# Fitting a nanobody to a wheat glutaredoxin domain

How does a binder grip a helical surface where greasy side chains lie close to charged ones? Burying apolar surface pays, but taking a charge out of water costs energy unless a partner awaits it. That is the problem posed by this site on a glutaredoxin domain-containing protein from wheat (Triticum).

Target sequence: MVSSTNEVRRTVQERPVVVVGRPECCLAVVARHLLLRQGVNPAVLEVSYDADPATLVYALRSKDDNTKLVTDVAFPVVFVGGRLLGGLDRLITMHIAEELVPLLRQAGALWL

Starting nanobody: EVQLVESGGGLVQAGGSLRLSCVASGISLGSLFMAWYRQPPGNERDWVATIFEDLIVYADSVKGRFTVSRDNAKNTLYLQMNSLEPEDTATYYCWDVLRKIWGQGTLVTVSS

Computed backbone of the complex, before any changes:
């Protein structure tokens, strides 16, 4: 099922962790599994095969955010606490650095 | 300077087994994020499995038949393929997910 930009925006605002990918994205499966191992069950959304990740991220930026356009993002795209974390490479980098769990706690994603 | 070289492919009868190897040079495979993909003749590359640290995720089509392992002393990633079926015929590639480097591939042919 393909989600619209507005559905993605709503989910990012409502859920502490959201993974957005193309349909049948194998890397989104890996992102989900990594998060589940930390005790987080993310919302996983699919967007159109031809969706551009930079365009999506720009459309989802905060109204109070005057930051520059992010152009180096690729699916799957991960949001934590309503904010863009980055792609799978960023998620793994934070995991290796032992920074991921504290971030997930700050976002209210971990029940412990 | 970073290279991945697959080996161990060949011709095998249905029901048989093969063990593929992926040897890395120019990097250590220690805590690296690696994957196996395969490309059946005339088709696109399909995800097979992913390994990061002790996290291993398999495609549904290979669960229970294929096993990924790593030997850090030999800087080698393995794919043990059991109960092979003709549909497993493909060129198998290892992939460094963070560095986005493919190996050259090793051909596996499963005869009926």
């Amino acid at each position: 099922m393909v989600s619209s930009t507005n559905e993605v925006r709503r989910t990012v605002q409502e859920r502490p962790v959201v993974v957005v990918g193309r349909p049948e994205c194998c890397l989104a499966v890996v992102a989900r599994h990594l998060l589940l191992r930390q005790g987080v069950n993310p919302a996983v959304l699919e967007v159109s095969y031809d969706a551009d990740p930079a365009t999506l991220v720009y459309a989802l930026r905060s109204k109070d955010d005057n930051t520059k356009l992010v152009t180096d993002v690729a699916f799957p795209v991960v949001f934590v606490g309503g904010r863009l974390l980055g792609g799978l490479d960023r998620l793994i980098t934070m995991h290796i650095a032992e920074e991921l769990v504290p971030l997930l706690r700050q976002a209210g994603a971990l029940w412990l | 300077e970073v290279q991945l070289v697959e080996s161990g492919g060949g011709l095998v009868q249905a029901g048989g087994s093969l063990r593929l190897s992926c040897v890395a040079s120019g990097i250590s495979l220690g805590s690296l994020f690696m994957a196996w993909y395969r490309q059946p003749p005339g088709n696109e590359r399909d995800w097979v499995a992913t390994i990061f640290e002790d996290l291993i995720v398999y495609a549904d089509s290979v669960k229970g038949r294929f096993t990924v392992s790593r030997d850090n002393a030999k800087n080698t990633l393995y794919l043990q393929m059991n109960s092979l079926e003709p549909e497993d015929t493909a060129t198998y590639y290892c992939w460094d997910v963070l560095r986005k480097i493919w190996g050259q591939g090793t051909l596996v042919t499963v005869s009926s």

Every structure and every effect on binding described here is computed, not measured. Residues are numbered sequentially along each chain, without an antibody numbering scheme. Substitutions are always in the binder, whose recognition loops are CDR1, CDR2 and CDR3. Each trial modifies the best design so far, called the reference, and is compared with it. The first reference is the starting nanobody, which the model cannot place confidently on the target.

## Trial 1: T50E/E53S

Problem: Binder Thr50 and Glu53, both in CDR2, have no reliable contacts yet. What happens when T50E/E53S moves the negative charge along the loop?

Solution: The variant is less likely to bind, by the model, and is dropped. Its placement remains uncertain, so no contact explains the decline.

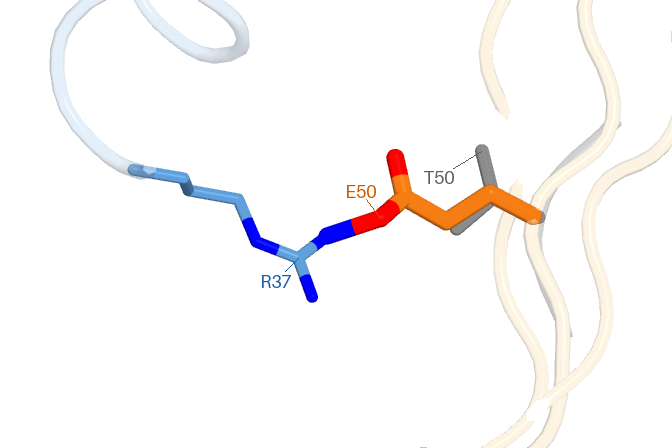
T50E near target Arg37, with the old binder laid onto the new pose; in close-ups the old side chain is gray, the new one orange and target residues blue. The close-ups each come from a single predicted structure, whose polar contacts are dashed; some don't hold up in repeat predictions, and the text doesn't count them.

## Trial 2: G30R/F33V

Problem: Binder Gly30 and Phe33 in CDR1 also lack defined partners. How does G30R/F33V, adding a positive charge and trimming an aromatic ring, fare?

Solution: Computed binding goes up, and this becomes the reference. A pose emerges in which binder Val33 rests against target Ile92, while Arg30 finds no lasting partner. The apolar contact may help, but neither substitution can take sole credit.

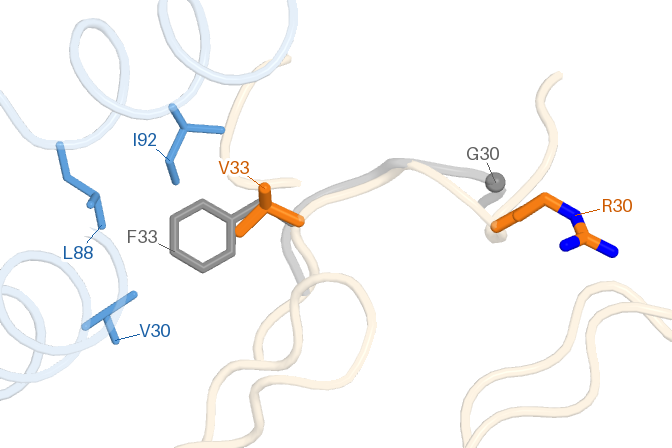
F33V and G30R with target Val30, Leu88 and Ile92.

## Trial 3: D54S/L98D

Problem: Binder Asp54 in CDR2 forms a salt bridge with target Arg37, and Leu98 in CDR3 leans on target Asp89. What does D54S/L98D do?

Solution: It is predicted to impair binding greatly and is discarded. The model can no longer settle on a pose. Serine cannot supply the charge for the bridge, and the new aspartate would face another acid, so either could be responsible.

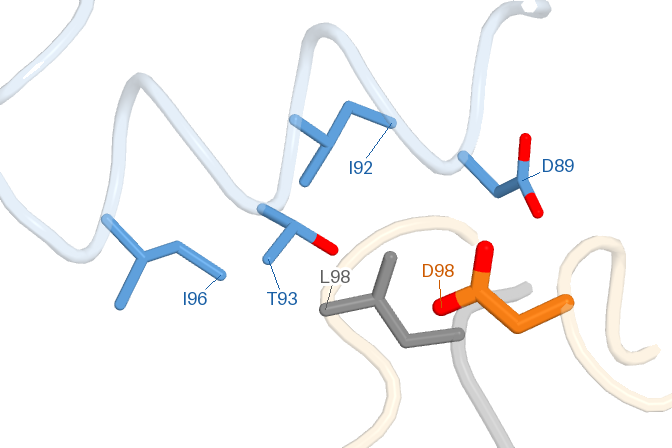
L98D with target Asp89, Ile92, Thr93 and Ile96.

## Trial 4: V33M

Problem: Binder Val33 touches target Ile92. Does the longer, flexible side chain of V33M make a difference?

Solution: Predicted binding is essentially unchanged, so valine stays. Methionine reaches target Val30 and Leu88 as well as Ile92. The cost of ordering a flexible chain may offset that extra packing.

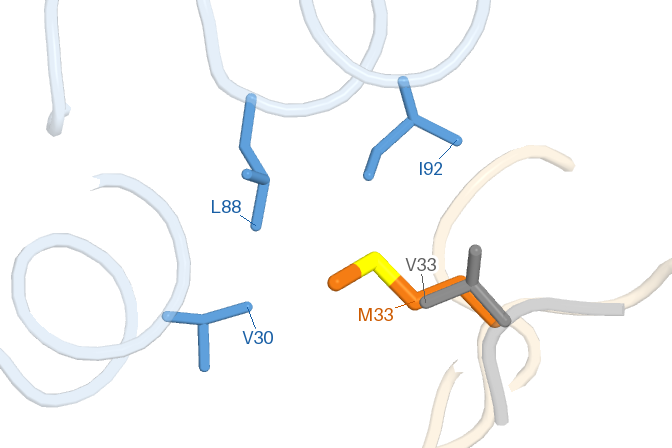
V33M with target Val30, Leu88 and Ile92.

## Trial 5: L55F

Problem: Binder Leu55 in CDR2 lies against target His33. What follows when L55F offers that histidine an aromatic neighbour?

Solution: The two designs come out about level in the prediction, and leucine is retained. Phenylalanine meets the same histidine, suggesting that either apolar side chain serves in this pose.

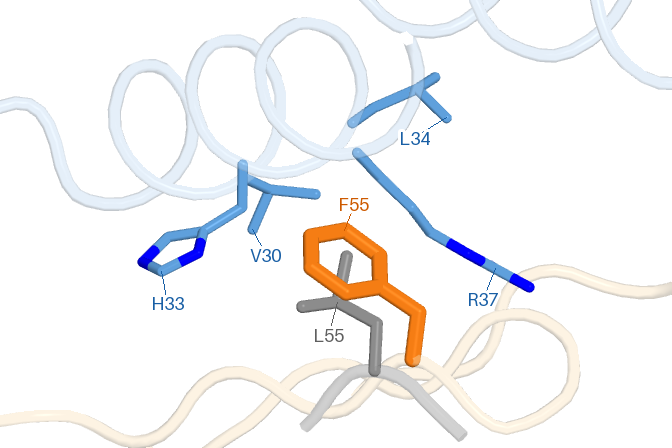
L55F with target Val30, His33, Leu34 and Arg37.

## Trial 6: F52I

Problem: Binder Phe52 in CDR2 contacts target Leu34, His95 and Ile96. What is the effect of F52I, which swaps the ring for a smaller, branched group?

Solution: This substitution is expected to enhance affinity greatly and gives the new reference. Ile52 sits on target Ile92, and the binder's framework residue Trp47 gains target Leu27 and Val30. Binder Glu53 gives up a salt bridge to target Arg37, while binder Leu55 and Val57 leave target His33 and Val29, respectively. Such widespread change suggests that removing the ring lets the nanobody settle differently against the helices.

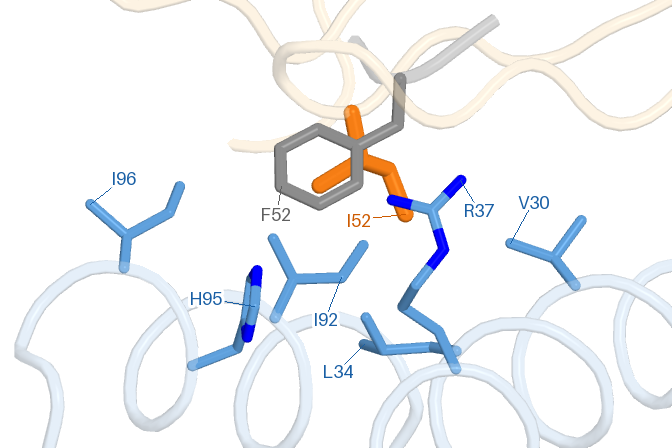
F52I with target Val30, Leu34, Arg37, Ile92, His95 and Ile96.

## Trial 7: M34L/I52F

Problem: Binder Met34 in CDR1 has no consistent target contact, and Ile52 touches target Ile92. How does M34L/I52F compare?

Solution: It falls far behind in the prediction and is set aside. Binder Leu34 also lacks a steady partner. Phe52 contacts target Ile92, His95 and Ile96, and binder Leu55 returns to target His33, but Trp47 loses both its contacts. This largely reverses trial 6, making the ring the likelier cause, although M34L is not tested alone.

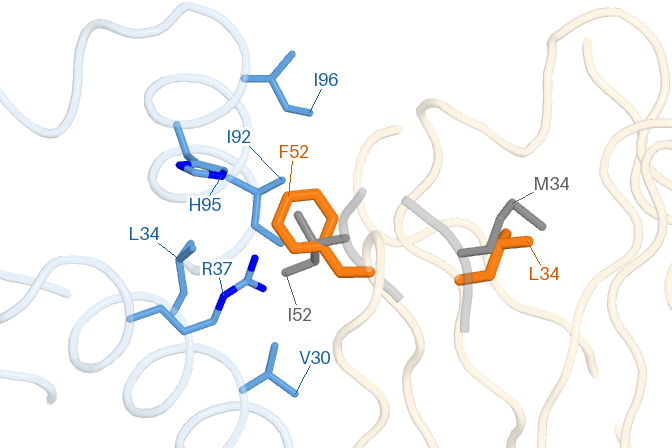
I52F and M34L with target Val30, Leu34, Arg37, Ile92, His95 and Ile96.

## Trial 8: E53M

Problem: Binder Glu53 now hydrogen-bonds to target His95 and packs against Ile96. What happens when E53M removes its charge?

Solution: Computed binding hardly moves, and the reference stands. Methionine keeps the Ile96 contact without the hydrogen bond, and binder Trp47 loses target Leu27. The bond may be worth little once the cost of taking glutamate out of water is paid.

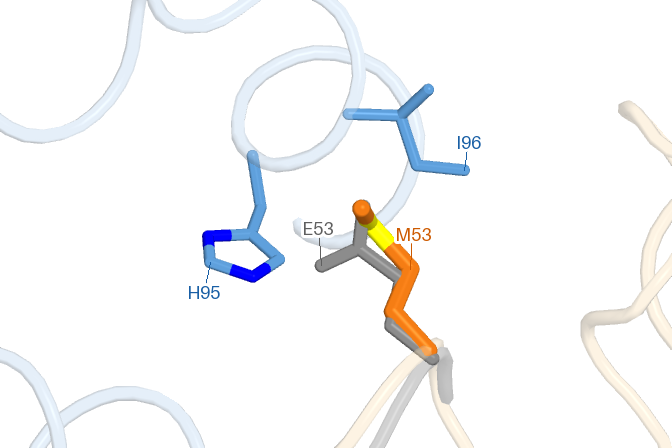
E53M with target His95 and Ile96.

## Trial 9: L32S/V33A/E53M

Problem: Binder Leu32 in CDR1 has no stable partner, Val33 touches target Ile92, and Glu53 meets target His95 and Ile96. Where does L32S/V33A/E53M land?

Solution: The trio is predicted to improve binding, and all three substitutions enter the reference. Ser32 grazes target Ile96, Ala33 still reaches Ile92, and Met53 rests on Ile96. Binder Trp47 again loses target Leu27. Since E53M alone is neutral, the gain probably involves the smaller CDR1 side chains, though the contacts do not show how.

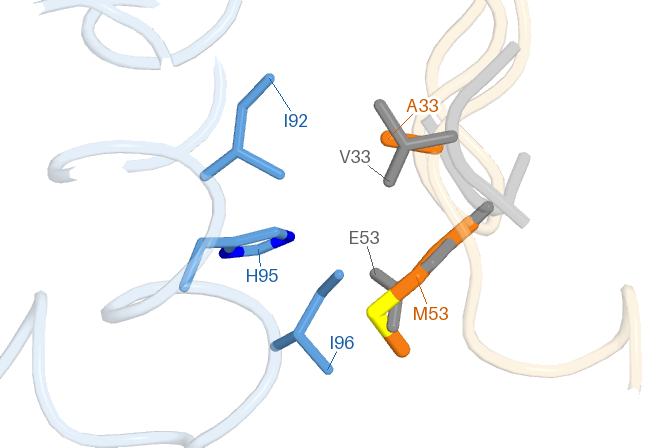
E53M and V33A with target Ile92, His95 and Ile96.

## Trial 10: V57Q/V97H

Problem: Binder Val57 in CDR2 covers target Val30 and His33, while Val97 in CDR3 just brushes target Asp89 and Ile92. What comes of the larger, more polar pair V57Q/V97H?

Solution: Computed binding drops steeply, so both valines stay. No dependable pose remains. Glutamine may suit the apolar target Val30 poorly, or histidine may crowd the interface.

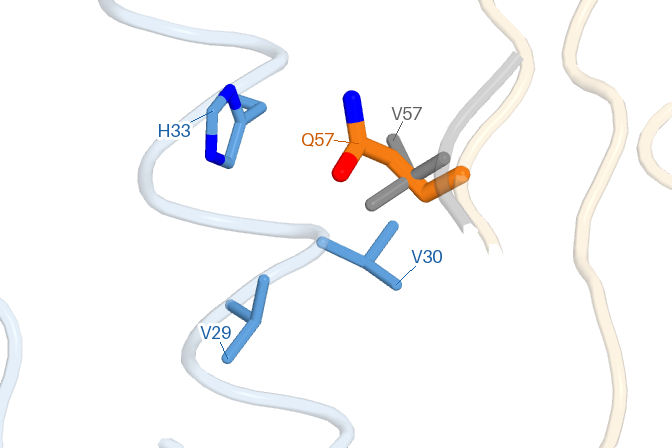
V57Q with target Val29, Val30 and His33.

## Trial 11: I52F/L55R/V97P

Problem: Binder Ile52 contacts target Ile92, Leu55 now lies on target Leu34, and Val97 skims target Asp89 and Ile92. How does I52F/L55R/V97P fare?

Solution: By the model, it is far less likely to bind, and it is not kept. Its placement is uncertain. The ring at 52 is already suspect, but arginine could also be repelled by target Arg37, and proline could distort CDR3.

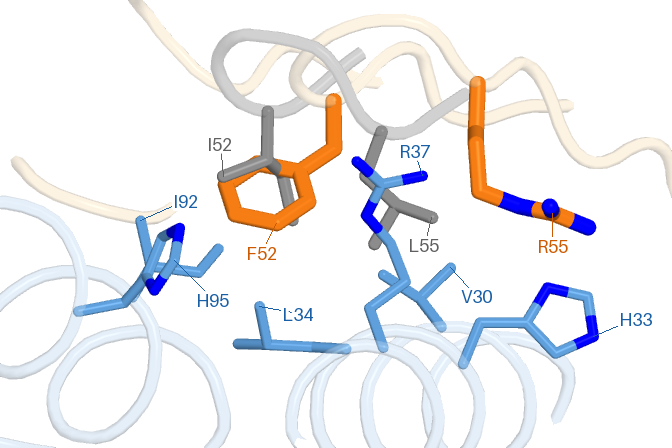
I52F and L55R with target Val30, His33, Leu34, Arg37, Ile92 and His95.

## Trial 12: D54P

Problem: Binder Asp54 pairs with target Arg37. What does D54P, with its rigid, uncharged ring, do to the interface?

Solution: A large reduction in affinity is expected, so aspartate remains. Proline touches Arg37 but cannot form the salt bridge, and binder Met53 loses target Ile96. With trial 3, this suggests that the charge pair matters, although proline's backbone constraint may add to the damage.

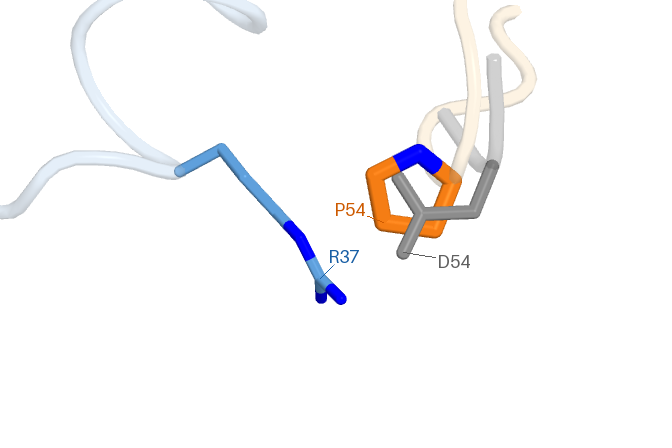
D54P with target Arg37.

## Trial 13: L55Q/L98R

Problem: Binder Leu55 rests on target Leu34, and Leu98 on target Asp89 and Ile92. What if L55Q/L98R makes both polar?

Solution: The pair is predicted to impair binding severely and is dropped. Gln55 hydrogen-bonds to the backbone of target His33 and touches Arg37. Arg98 lies along target Ile92 and Ile96 without bridging to Asp89. One new hydrogen bond apparently cannot repay the loss of the leucines' packing.

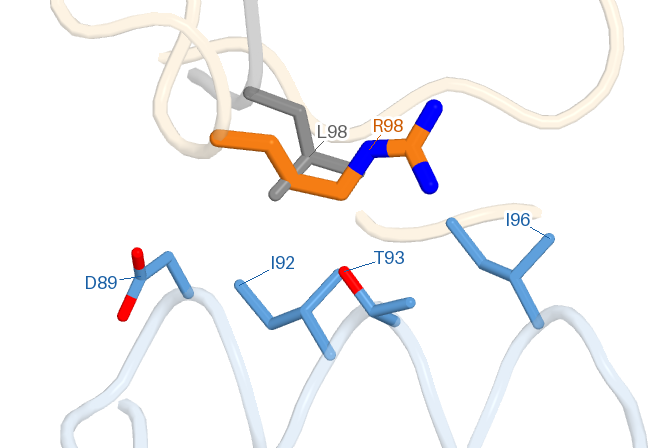
L98R with target Asp89, Ile92, Thr93 and Ile96.

## Trial 14: I52F/V57P

Problem: Binder Ile52 meets target Ile92, and Val57 meets target Val30 and His33. What is the result of I52F/V57P, which keeps both positions apolar?

Solution: The variant trails far behind in the prediction, leaving the reference in place. It has no reliable pose. Apolar character alone seems insufficient: the phenyl ring may fit badly, and proline removes a backbone hydrogen-bond donor.

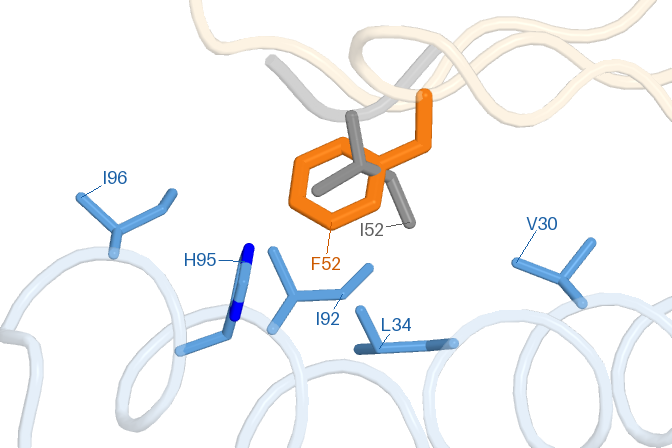
I52F with target Val30, Leu34, Ile92, His95 and Ile96.

## Trial 15: I52L/L55F/L98F

Problem: Binder Ile52, Leu55 and Leu98 together cover target Leu34, Asp89 and Ile92. How does I52L/L55F/L98F, an isomer swap plus two rings, compare?

Solution: Computed binding goes down sharply, and nothing is carried forward. The model finds no convincing placement. Altered shape or added bulk may spoil the fit. L55F is neutral in trial 5, but that reference has different contacts, so none of the three can be cleared.

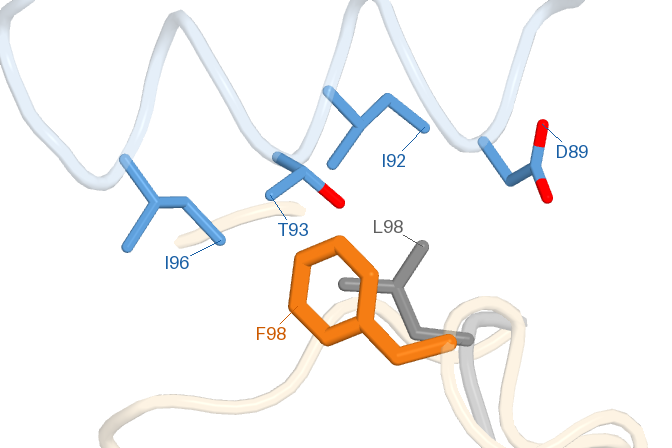
L98F with target Asp89, Ile92, Thr93 and Ile96.

## Trial 16: T50M/L55E/L98P

Problem: Binder Thr50 touches target Val30, Leu55 touches target Leu34, and Leu98 touches target Asp89 and Ile92. What does T50M/L55E/L98P bring?

Solution: It is expected to reduce affinity greatly and is not adopted. Met50 reaches target Leu88 and Ile92, Glu55 forms a salt bridge with Arg37, and Pro98 only grazes Thr93 and Ile96. Binder Trp47 and Lys100 pick up packing against target Leu27 and Asp89, respectively, while Ala33 loses target Ile92. The new contacts probably fail to compensate for the leucines, or for proline's effect on CDR3.

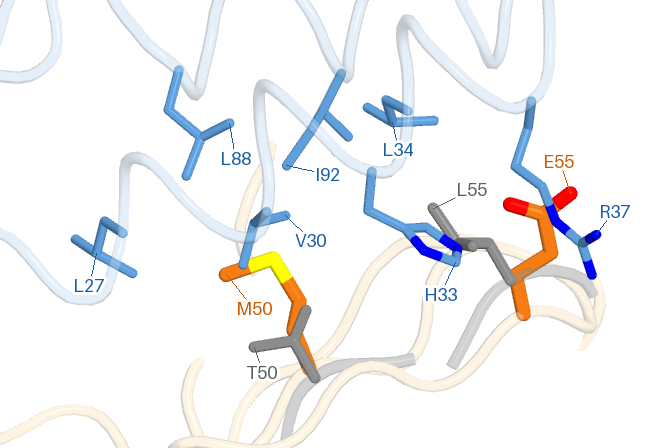
L55E and T50M with target Leu27, Val30, His33, Leu34, Arg37, Leu88 and Ile92.

## What this target wants from a binder

The best design comes from trial 9 and carries G30R/L32S/F33A/F52I/E53M. It has a confidently modelled interface and is predicted to bind far better than the starting nanobody.

Final sequence: EVQLVESGGGLVQAGGSLRLSCVASGISLRSSAMAWYRQPPGNERDWVATIIMDLIVYADSVKGRFTVSRDNAKNTLYLQMNSLEPEDTATYYCWDVLRKIWGQGTLVTVSS

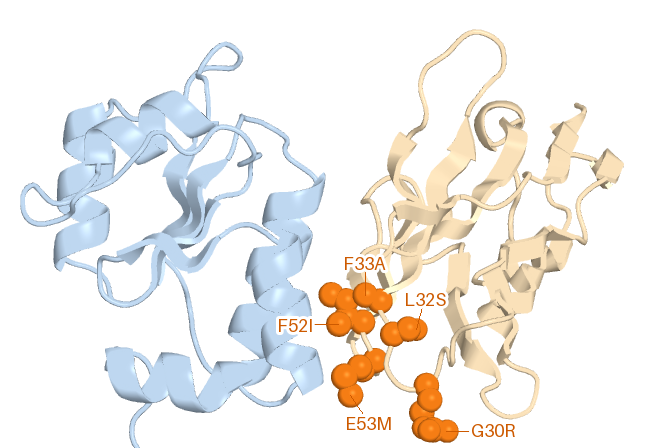
The final complex, with the target pale blue, the binder pale orange and side chains that differ from the start as orange spheres.

The predictions favor compact apolar side chains around target Ile92, supplied by binder Ala33, Ile52 and Leu98. Isoleucine in place of phenylalanine at 52 is the clearest single gain, whereas position 33 accepts several sizes. Binder Trp47, Thr50 and Val57 gather on target Val30, with Trp47 also reaching Cys26 and Val57 reaching His33. Binder Leu55 covers target Leu34, and Met53 covers target Ile96, a job glutamate does about equally well.

Two salt bridges accompany this packing: binder Asp54 to target Arg37, and binder Lys100 to target Asp89. The trials support keeping an acid at 54, while Lys100 and Trp47 are never varied.

The predictions disfavor a return to phenylalanine at 52, prolines at the CDR2 and CDR3 positions tried, and polar or charged replacements for Leu55, Val57 and Leu98, though most of this evidence comes from combined substitutions. Here, the model appears to reward a close overall fit more than any added contact.